# A minibinder for a bacterial DUF4242 domain-containing protein

Our target was a DUF4242 domain-containing protein from bacteria.

Target sequence: MPRYLIERTFPDGLNLPMNDIGATALGGIIMRNAEKGVTWVQSFVSPDKSKSFCIYDSPSPEAIRSTAQKNSLPVDKITEVRVLDPYFYR

Starting minibinder: SKGLSEEDRQFLLDNFNEFTQEMLPLLRRLIRSGGPSERERRIVERNIRRAEEADPEIYRWLQEDD

Every structure and effect you will hear about was computed, by predicting the complex and assessing its interface, and none was measured.

## The first helix and its neighboring loops

Trial 1 made two substitutions in the binder, N15R and F16W. N15, in the first helix, only grazed the target's P47, while F16, in the following loop, lay against target residues F44, V45, S46, K51 and F53. The calculation strongly disfavored the pair. It could no longer place the binder reliably, so there were no new contacts to read. Tryptophan may have been too bulky for the site, but arginine could share the blame. The starting design remained our reference, the best design so far.

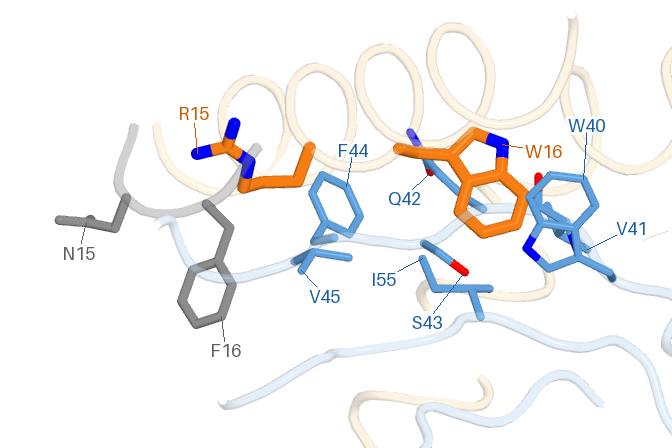
F16W and N15R overlaid on the earlier pose near target Q42, F44 and V45, with old side chains gray, new ones orange and target residues blue. Here and below, any dashes link polar atoms that lie close in one sampled model; a bond that most other predictions lack is treated as absent in the text.

Trial 2 tried L4V in the binder's opening loop, where leucine lightly brushed target I55, V81, R82 and L84. Predicted binding diminished sharply, and the binder's position became uncertain. Such faint contacts did not explain so large an effect.

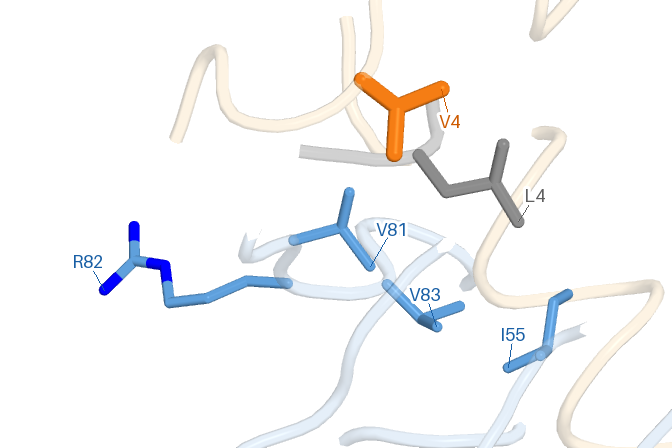
L4V overlaid on the earlier pose, beside target I55, V81, R82 and V83.

Trial 3 was N17Y, in the loop leading to the binder's second helix. N17 formed a backbone-to-backbone hydrogen bond with target V45. The calculation was essentially indifferent, and the reference stayed. Tyrosine kept that bond and added contacts with target V45, S46 and P47. Because the bond used only main-chain atoms, the side chain was probably free to vary.

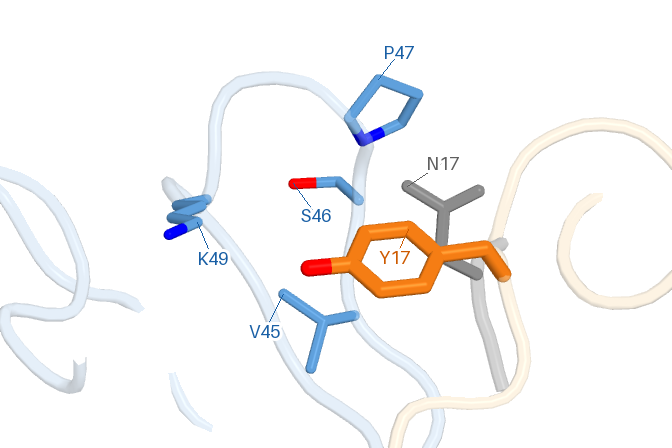
N17Y with target V45, S46, P47 and K49.

Trial 4 combined S1Y and E18P. Binder S1 scarcely reached target R82, while E18, at the start of the second helix, rested on target Q42 and F44. This variant was heavily disfavored by the calculation and had no dependable docked position. Proline restricts the backbone and may have disturbed the neighboring hydrogen bonds to the target's strand, though it was not tested alone.

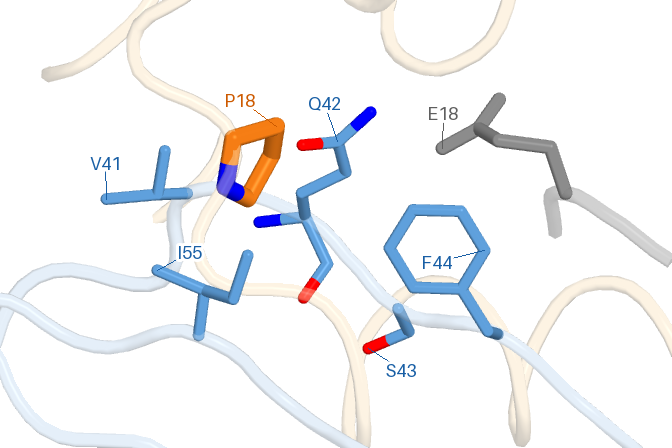
E18P overlaid on the earlier pose, near target Q42, S43 and F44.

## The second helix and the hydrophobic patch

In trial 5 the substitutions were S5P and L27E. Binder S5 had only a glancing contact with target L84, and L27 sat against A23 and L26 in a target helix. Together they were predicted to diminish binding greatly, leaving the arrangement of the complex unresolved. Burying a charge against nonpolar side chains is costly, which makes glutamate a plausible cause, but the proline may also have mattered.

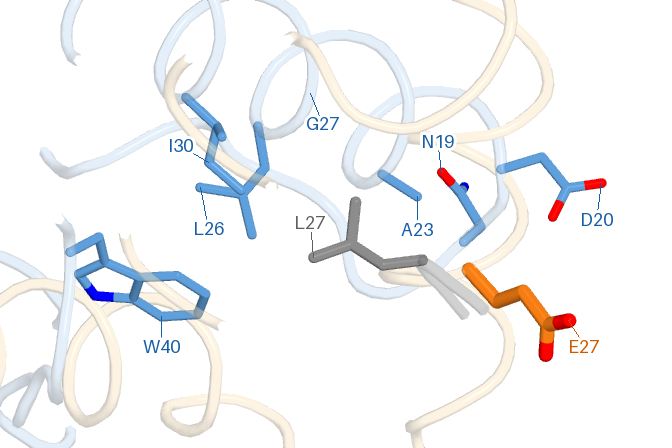
L27E overlaid on the earlier pose, facing target A23, L26 and I30.

Trial 6 paired F19T with R50Y. Binder F19 nestled among target L16, M18, W40, S43 and V45, and its backbone hydrogen-bonded to that of S43. R50, in the third helix, touched target T39. The calculation strongly disfavored this combination and found no trustworthy placement. A small, polar threonine might have left the hydrophobic patch poorly filled, although this trial could not separate the two substitutions.

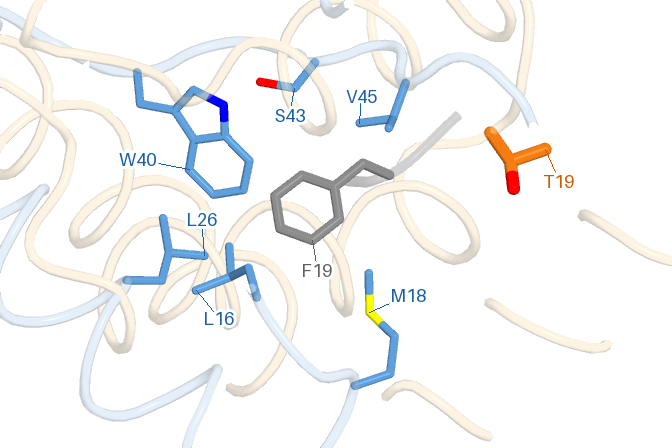
F19T overlaid on the earlier pose, among target L16, M18, W40, S43 and V45.

Trial 7 took the same phenylalanine to leucine, F19L, together with L30Y. Binder L30 lay against target A23 and T24. Here the prediction was a large boost in binding, and the variant became the reference. L19 kept the backbone bond to target S43 and contacted L14, S43, F44 and V45, while Y30 extended the old contacts to target G27. Binder T20 also gained a backbone-to-backbone bond with target S43. Perhaps leucine let the helix settle better against the strand, or the tyrosine ring covered the target's helix more fully. Neither could be credited alone.

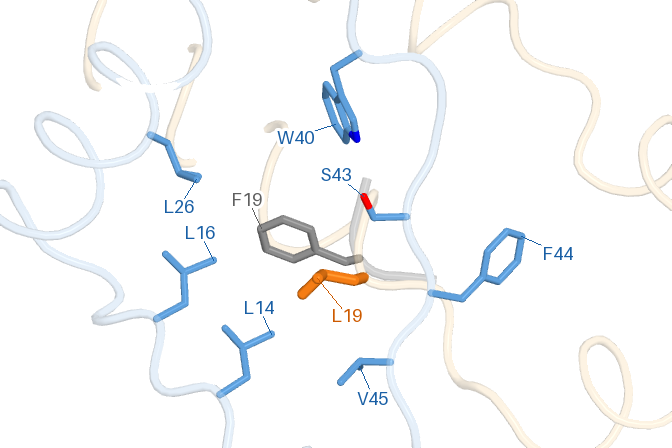
F19L among target L14, L16, W40, S43, F44 and V45.

Trial 8 introduced L19I and D65Y. Binder L19 held the contacts we just saw, and D65, near the binder's end, made a salt bridge with target R82 and a backbone bond with E80, despite sharing E80's charge. Binding was predicted to diminish steeply, with no convincing complex. Isoleucine branches right next to the backbone, as threonine does, and that shape may have suited position 19 poorly. Losing the salt bridge was another possible cause.

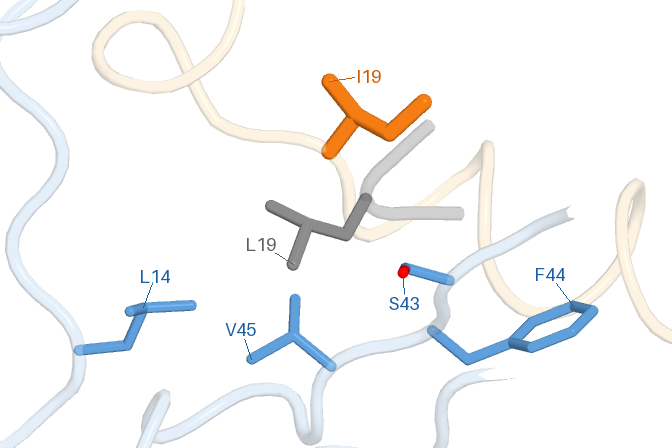
L19I overlaid on the earlier pose, beside target L14, S43, F44 and V45.

Trial 9 was the single substitution M23F. In the reference, this binder methionine lay against target L26 and W40. The calculation disfavored the change by a wide margin, and the docking became unreliable. A rigid ring may have been unable to follow the path that the flexible methionine took.

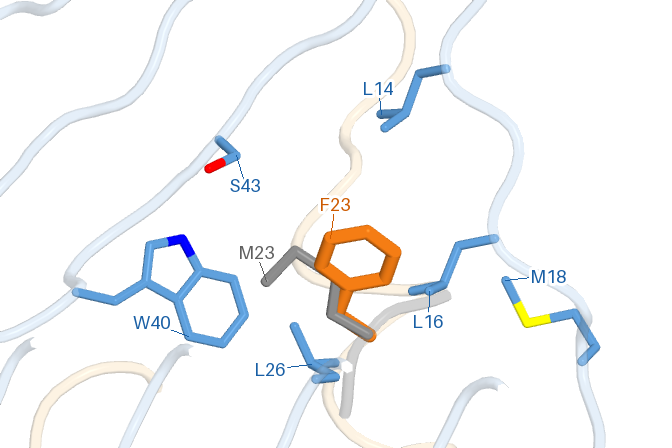
M23F near target L16, M18, L26 and W40.

Trial 10 replaced the same methionine with tryptophan, M23W, and added E64H at a binder residue that just skimmed target T79 and E80. Predicted binding was about unchanged, so the reference stood. W23 reached target L14, L16, W40, S43 and V45, while H64 made no lasting contact. Binder L19 lost its packing with target S43 and F44, and T20 lost its backbone-to-backbone bond, so gains and losses may have canceled. Notice that bulk alone could not explain the phenylalanine result, since a larger ring was accommodated here.

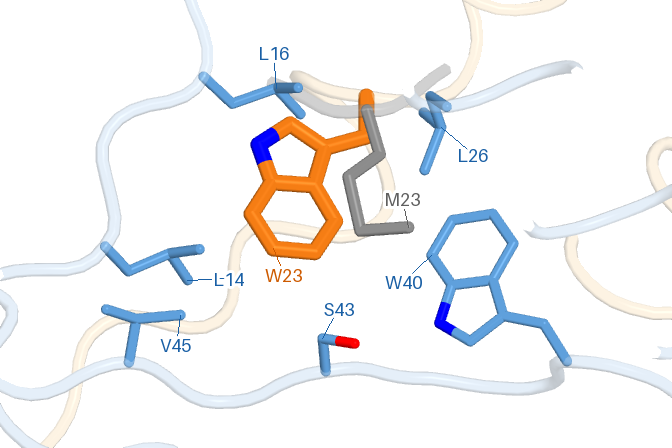
M23W among target L14, L16, W40, S43 and V45.

## The third helix and the flanks of the interface

Trial 11 tested R50I. Binder R50 touched target T39 and formed a salt bridge with target D57. The calculation showed no real preference, and the reference was retained. Isoleucine kept the T39 contact without the salt bridge, and binder W61 picked up target I55 and V81. The charge pair seemed dispensable, as those exposed to water often are.

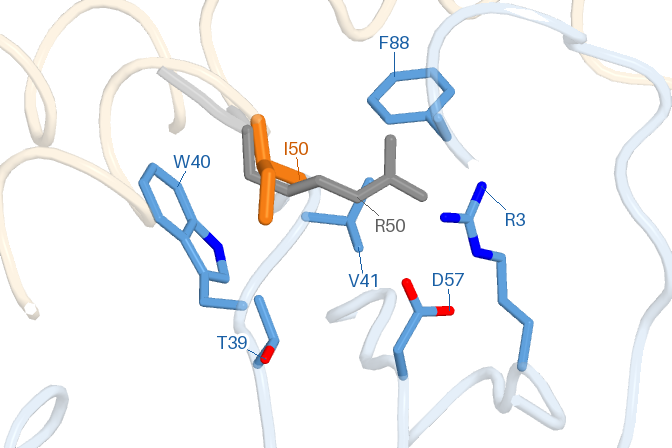
R50I with target R3, T39, V41 and D57.

Trial 12 brought together L26A and D65L. Binder L26 was surrounded by target L16, M18, G22, A23 and L26, while D65 held its salt bridge to target R82. The pair was predicted to diminish binding severely, and no well-defined complex emerged. Alanine would have given up much of the hydrophobic contact. But this was also the second unfavorable variant to remove D65, so either loss could have been responsible.

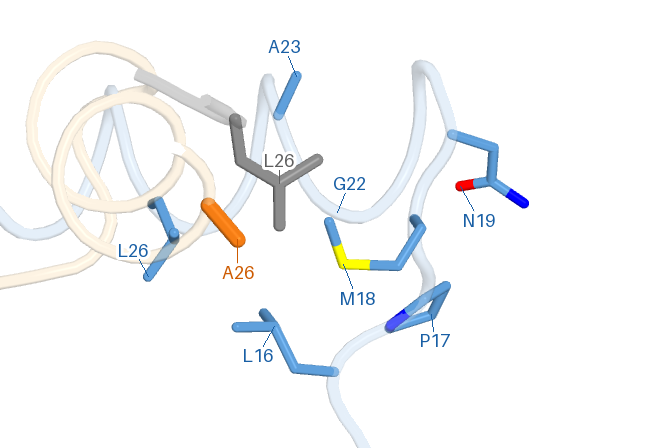
L26A overlaid on the earlier pose, near target L16, M18, G22, A23 and L26.

Trial 13 tried R50Y by itself, again replacing the binder arginine that met target T39 and D57. It was neither favored nor disfavored to any clear degree, and it was not kept. Tyrosine contacted target T39, V41 and D57 and hydrogen-bonded to D57, apparently an even trade for the salt bridge. That cast more suspicion on F19T in trial 6, although the reference had changed since then.

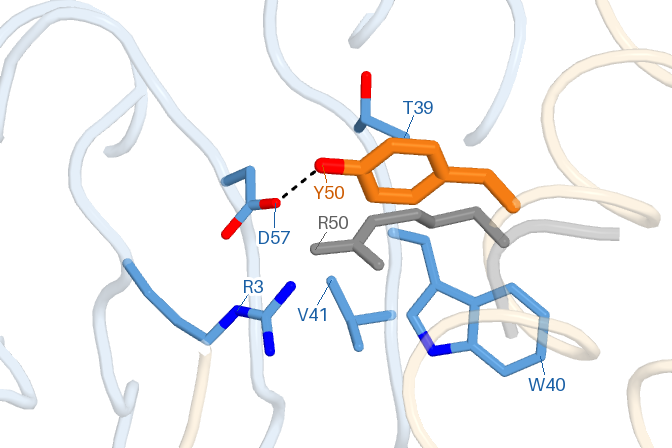
R50Y with target T39, V41 and D57.

Trial 14 reversed a charge in the binder's second helix with E22K. The glutamate had formed a salt bridge with target K49. The calculation favored the substitution, and it was carried into a new reference. K22 lay against target M18, and the whole binder shifted. Binder F11 gained target F44, and D8 met F53 while approaching the like-charged E7. Meanwhile, binder F16 lost target V45, S46 and F53. Releasing the salt bridge may have allowed a better overall fit, so the benefit need not have come from lysine's own contact.

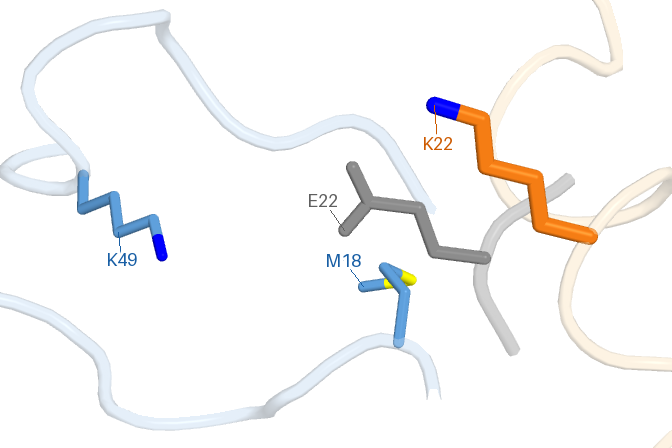
E22K with target M18 and K49.

Trial 15 joined R50Y with D55M in the third helix. Binder R50 still touched target T39 and paired with D57, but now also lay near the positively charged target R3. D55 made only marginal contact with target Q42. This pair was predicted to boost binding, and it became the reference. Y50 again contacted target T39 and V41 and hydrogen-bonded to D57, while M55 remained at the fringe of Q42. Binder F16 gained a backbone hydrogen bond to target Q42, and T20 gained contact with the same residue. Relief of the repulsion from R3 may have helped, as might removing aspartate's charge. Because trial 13 used a different reference, it did not establish methionine as the cause.

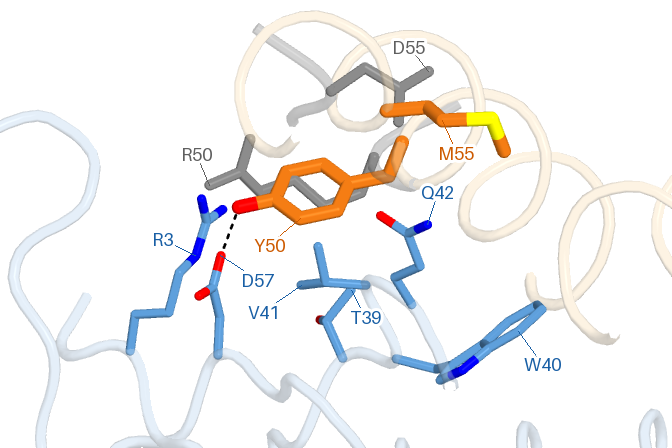
R50Y and D55M with target R3, T39, V41, Q42 and D57.

Trial 16 changed two neighbors in that helix, I43V and V44P. Both binder residues touched target M31, and V44 also touched I30. The calculation came out strongly against them. V43 kept its M31 contact, but P44 hardly reached either target residue. Proline in mid-helix lacks the amide hydrogen needed for the helical bonding pattern, so distortion was a likely contributor, though the shorter valine was not tested separately.

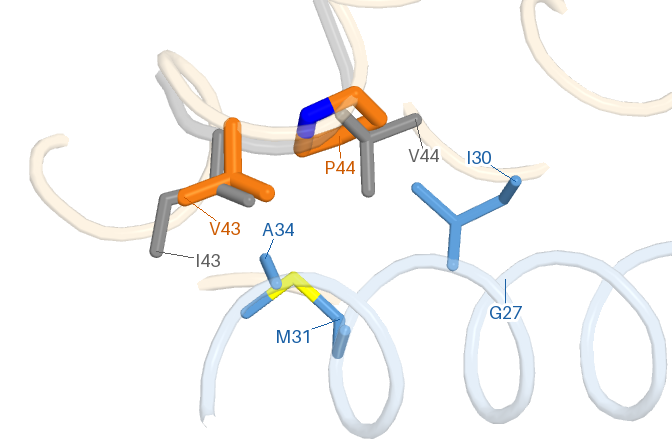
I43V and V44P facing target G27, I30, M31 and A34.

## Contacts along the target's sheet

Trial 17 was F11L, in the binder's first helix. In the reference, this ring lay against target F44, S46, K51 and F53. A large drop in binding was predicted. Leucine touched only target P47, and binder D8 and L12 both lost target F53. Binder N15 gained interactions with target F44 and V45, evidently too little to compensate. The broad ring had probably helped seat the helix on the target's two phenylalanines.

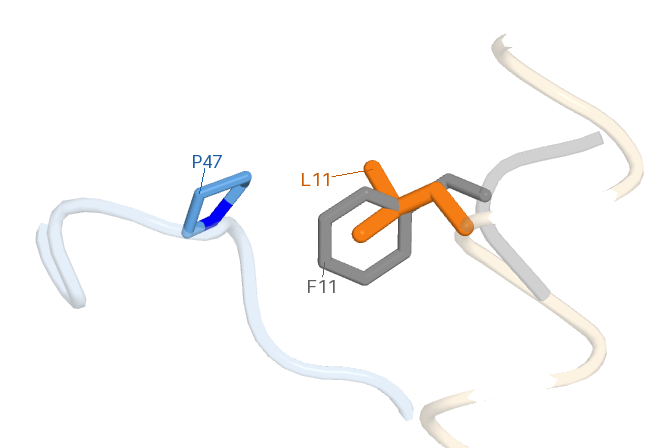
F11L near target P47, with the old binder overlaid on the new pose.

Trial 18 replaced two binder aromatics through F16L and W61M. F16 contacted target Q42 and F44, with a backbone hydrogen bond to Q42, and W61 covered target V81 and V83. The variant was disfavored by the calculation. L16 retained only target F44, and M61 only V81. Both smaller side chains covered less of the target, which may explain the decline, though their shares were unknown.

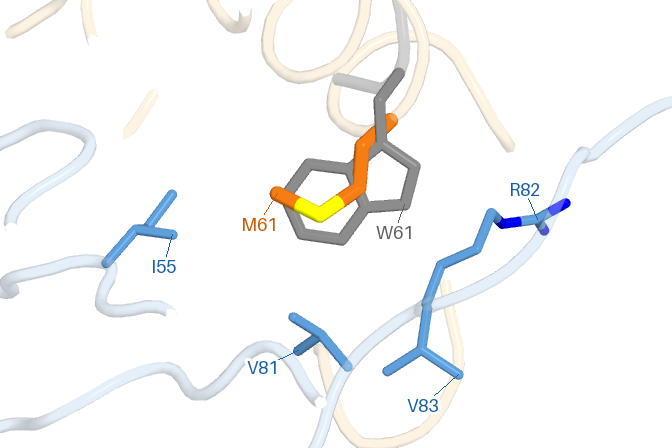
W61M beside target I55, V81, R82 and V83.

Trial 19 combined L19M and A51S. Binder L19 now contacted target L16, M18, S43 and V45, while A51 sat just within reach of target W40 and V41. Predicted binding held roughly steady, and the reference stayed. M19 kept all of those contacts except L16, and S51 hydrogen-bonded to the target backbone at W40 and V41. Methionine seemed a workable stand-in for leucine, and the new hydrogen bonds may only have repaid the cost of taking serine out of water.

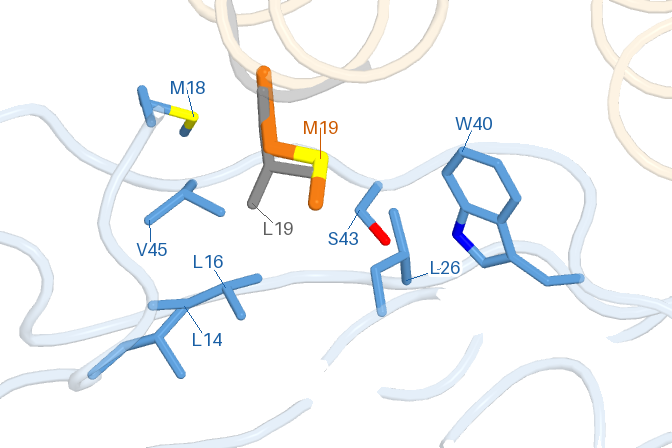
L19M among target L16, M18, W40, S43 and V45.

## What the target wants from a binder

The best design was the reference from trial 15, carrying F19L, E22K, L30Y, R50Y and D55M. Its interface was predicted with confidence, and the calculation favored it far above the starting design.

Its sequence: SKGLSEEDRQFLLDNFNELTQKMLPLLRRYIRSGGPSERERRIVERNIRYAEEAMPEIYRWLQEDD

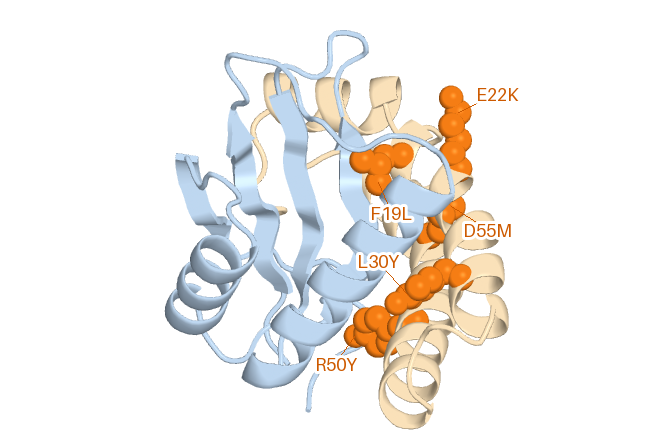
The whole final complex, with the target pale blue, the binder pale orange and side chains that differ from the start as orange spheres.

So what did the predictions favor? At the center, they favored nonpolar side chains on the binder's second helix. L19, M23, L26 and L27 together covered target L16, M18, A23, L26, W40 and V45, with binder Y30 beside target T24. Position 19 did well in designs with leucine or methionine, while those with threonine or isoleucine fared badly, always alongside another substitution. At position 23, methionine was favored over phenylalanine.

Along the target's sheet, the predictions favored an aromatic ring at binder position 11, against target F44 and F53, and retaining F16 and W61 as a pair. Binder F16, T20 and N47 supplied hydrogen bonds to target Q42, S43 and W40. The binder's I43 and V44 gave nonpolar cover to target I30 and M31.

The edges were more forgiving. Binder position 17 accepted tyrosine, and position 50 accepted arginine, isoleucine or tyrosine. Salt bridges to target D57 and K49 were not needed, and lysine was favored over glutamate at binder position 22.

The predictions argued for avoiding proline in the contacting helices, a charge at binder position 27, a small residue at 26 and the loss of D65, though all of those warnings came from paired substitutions. They also argued for keeping binder L4, a reminder that a residue with few visible contacts can still matter to the calculation.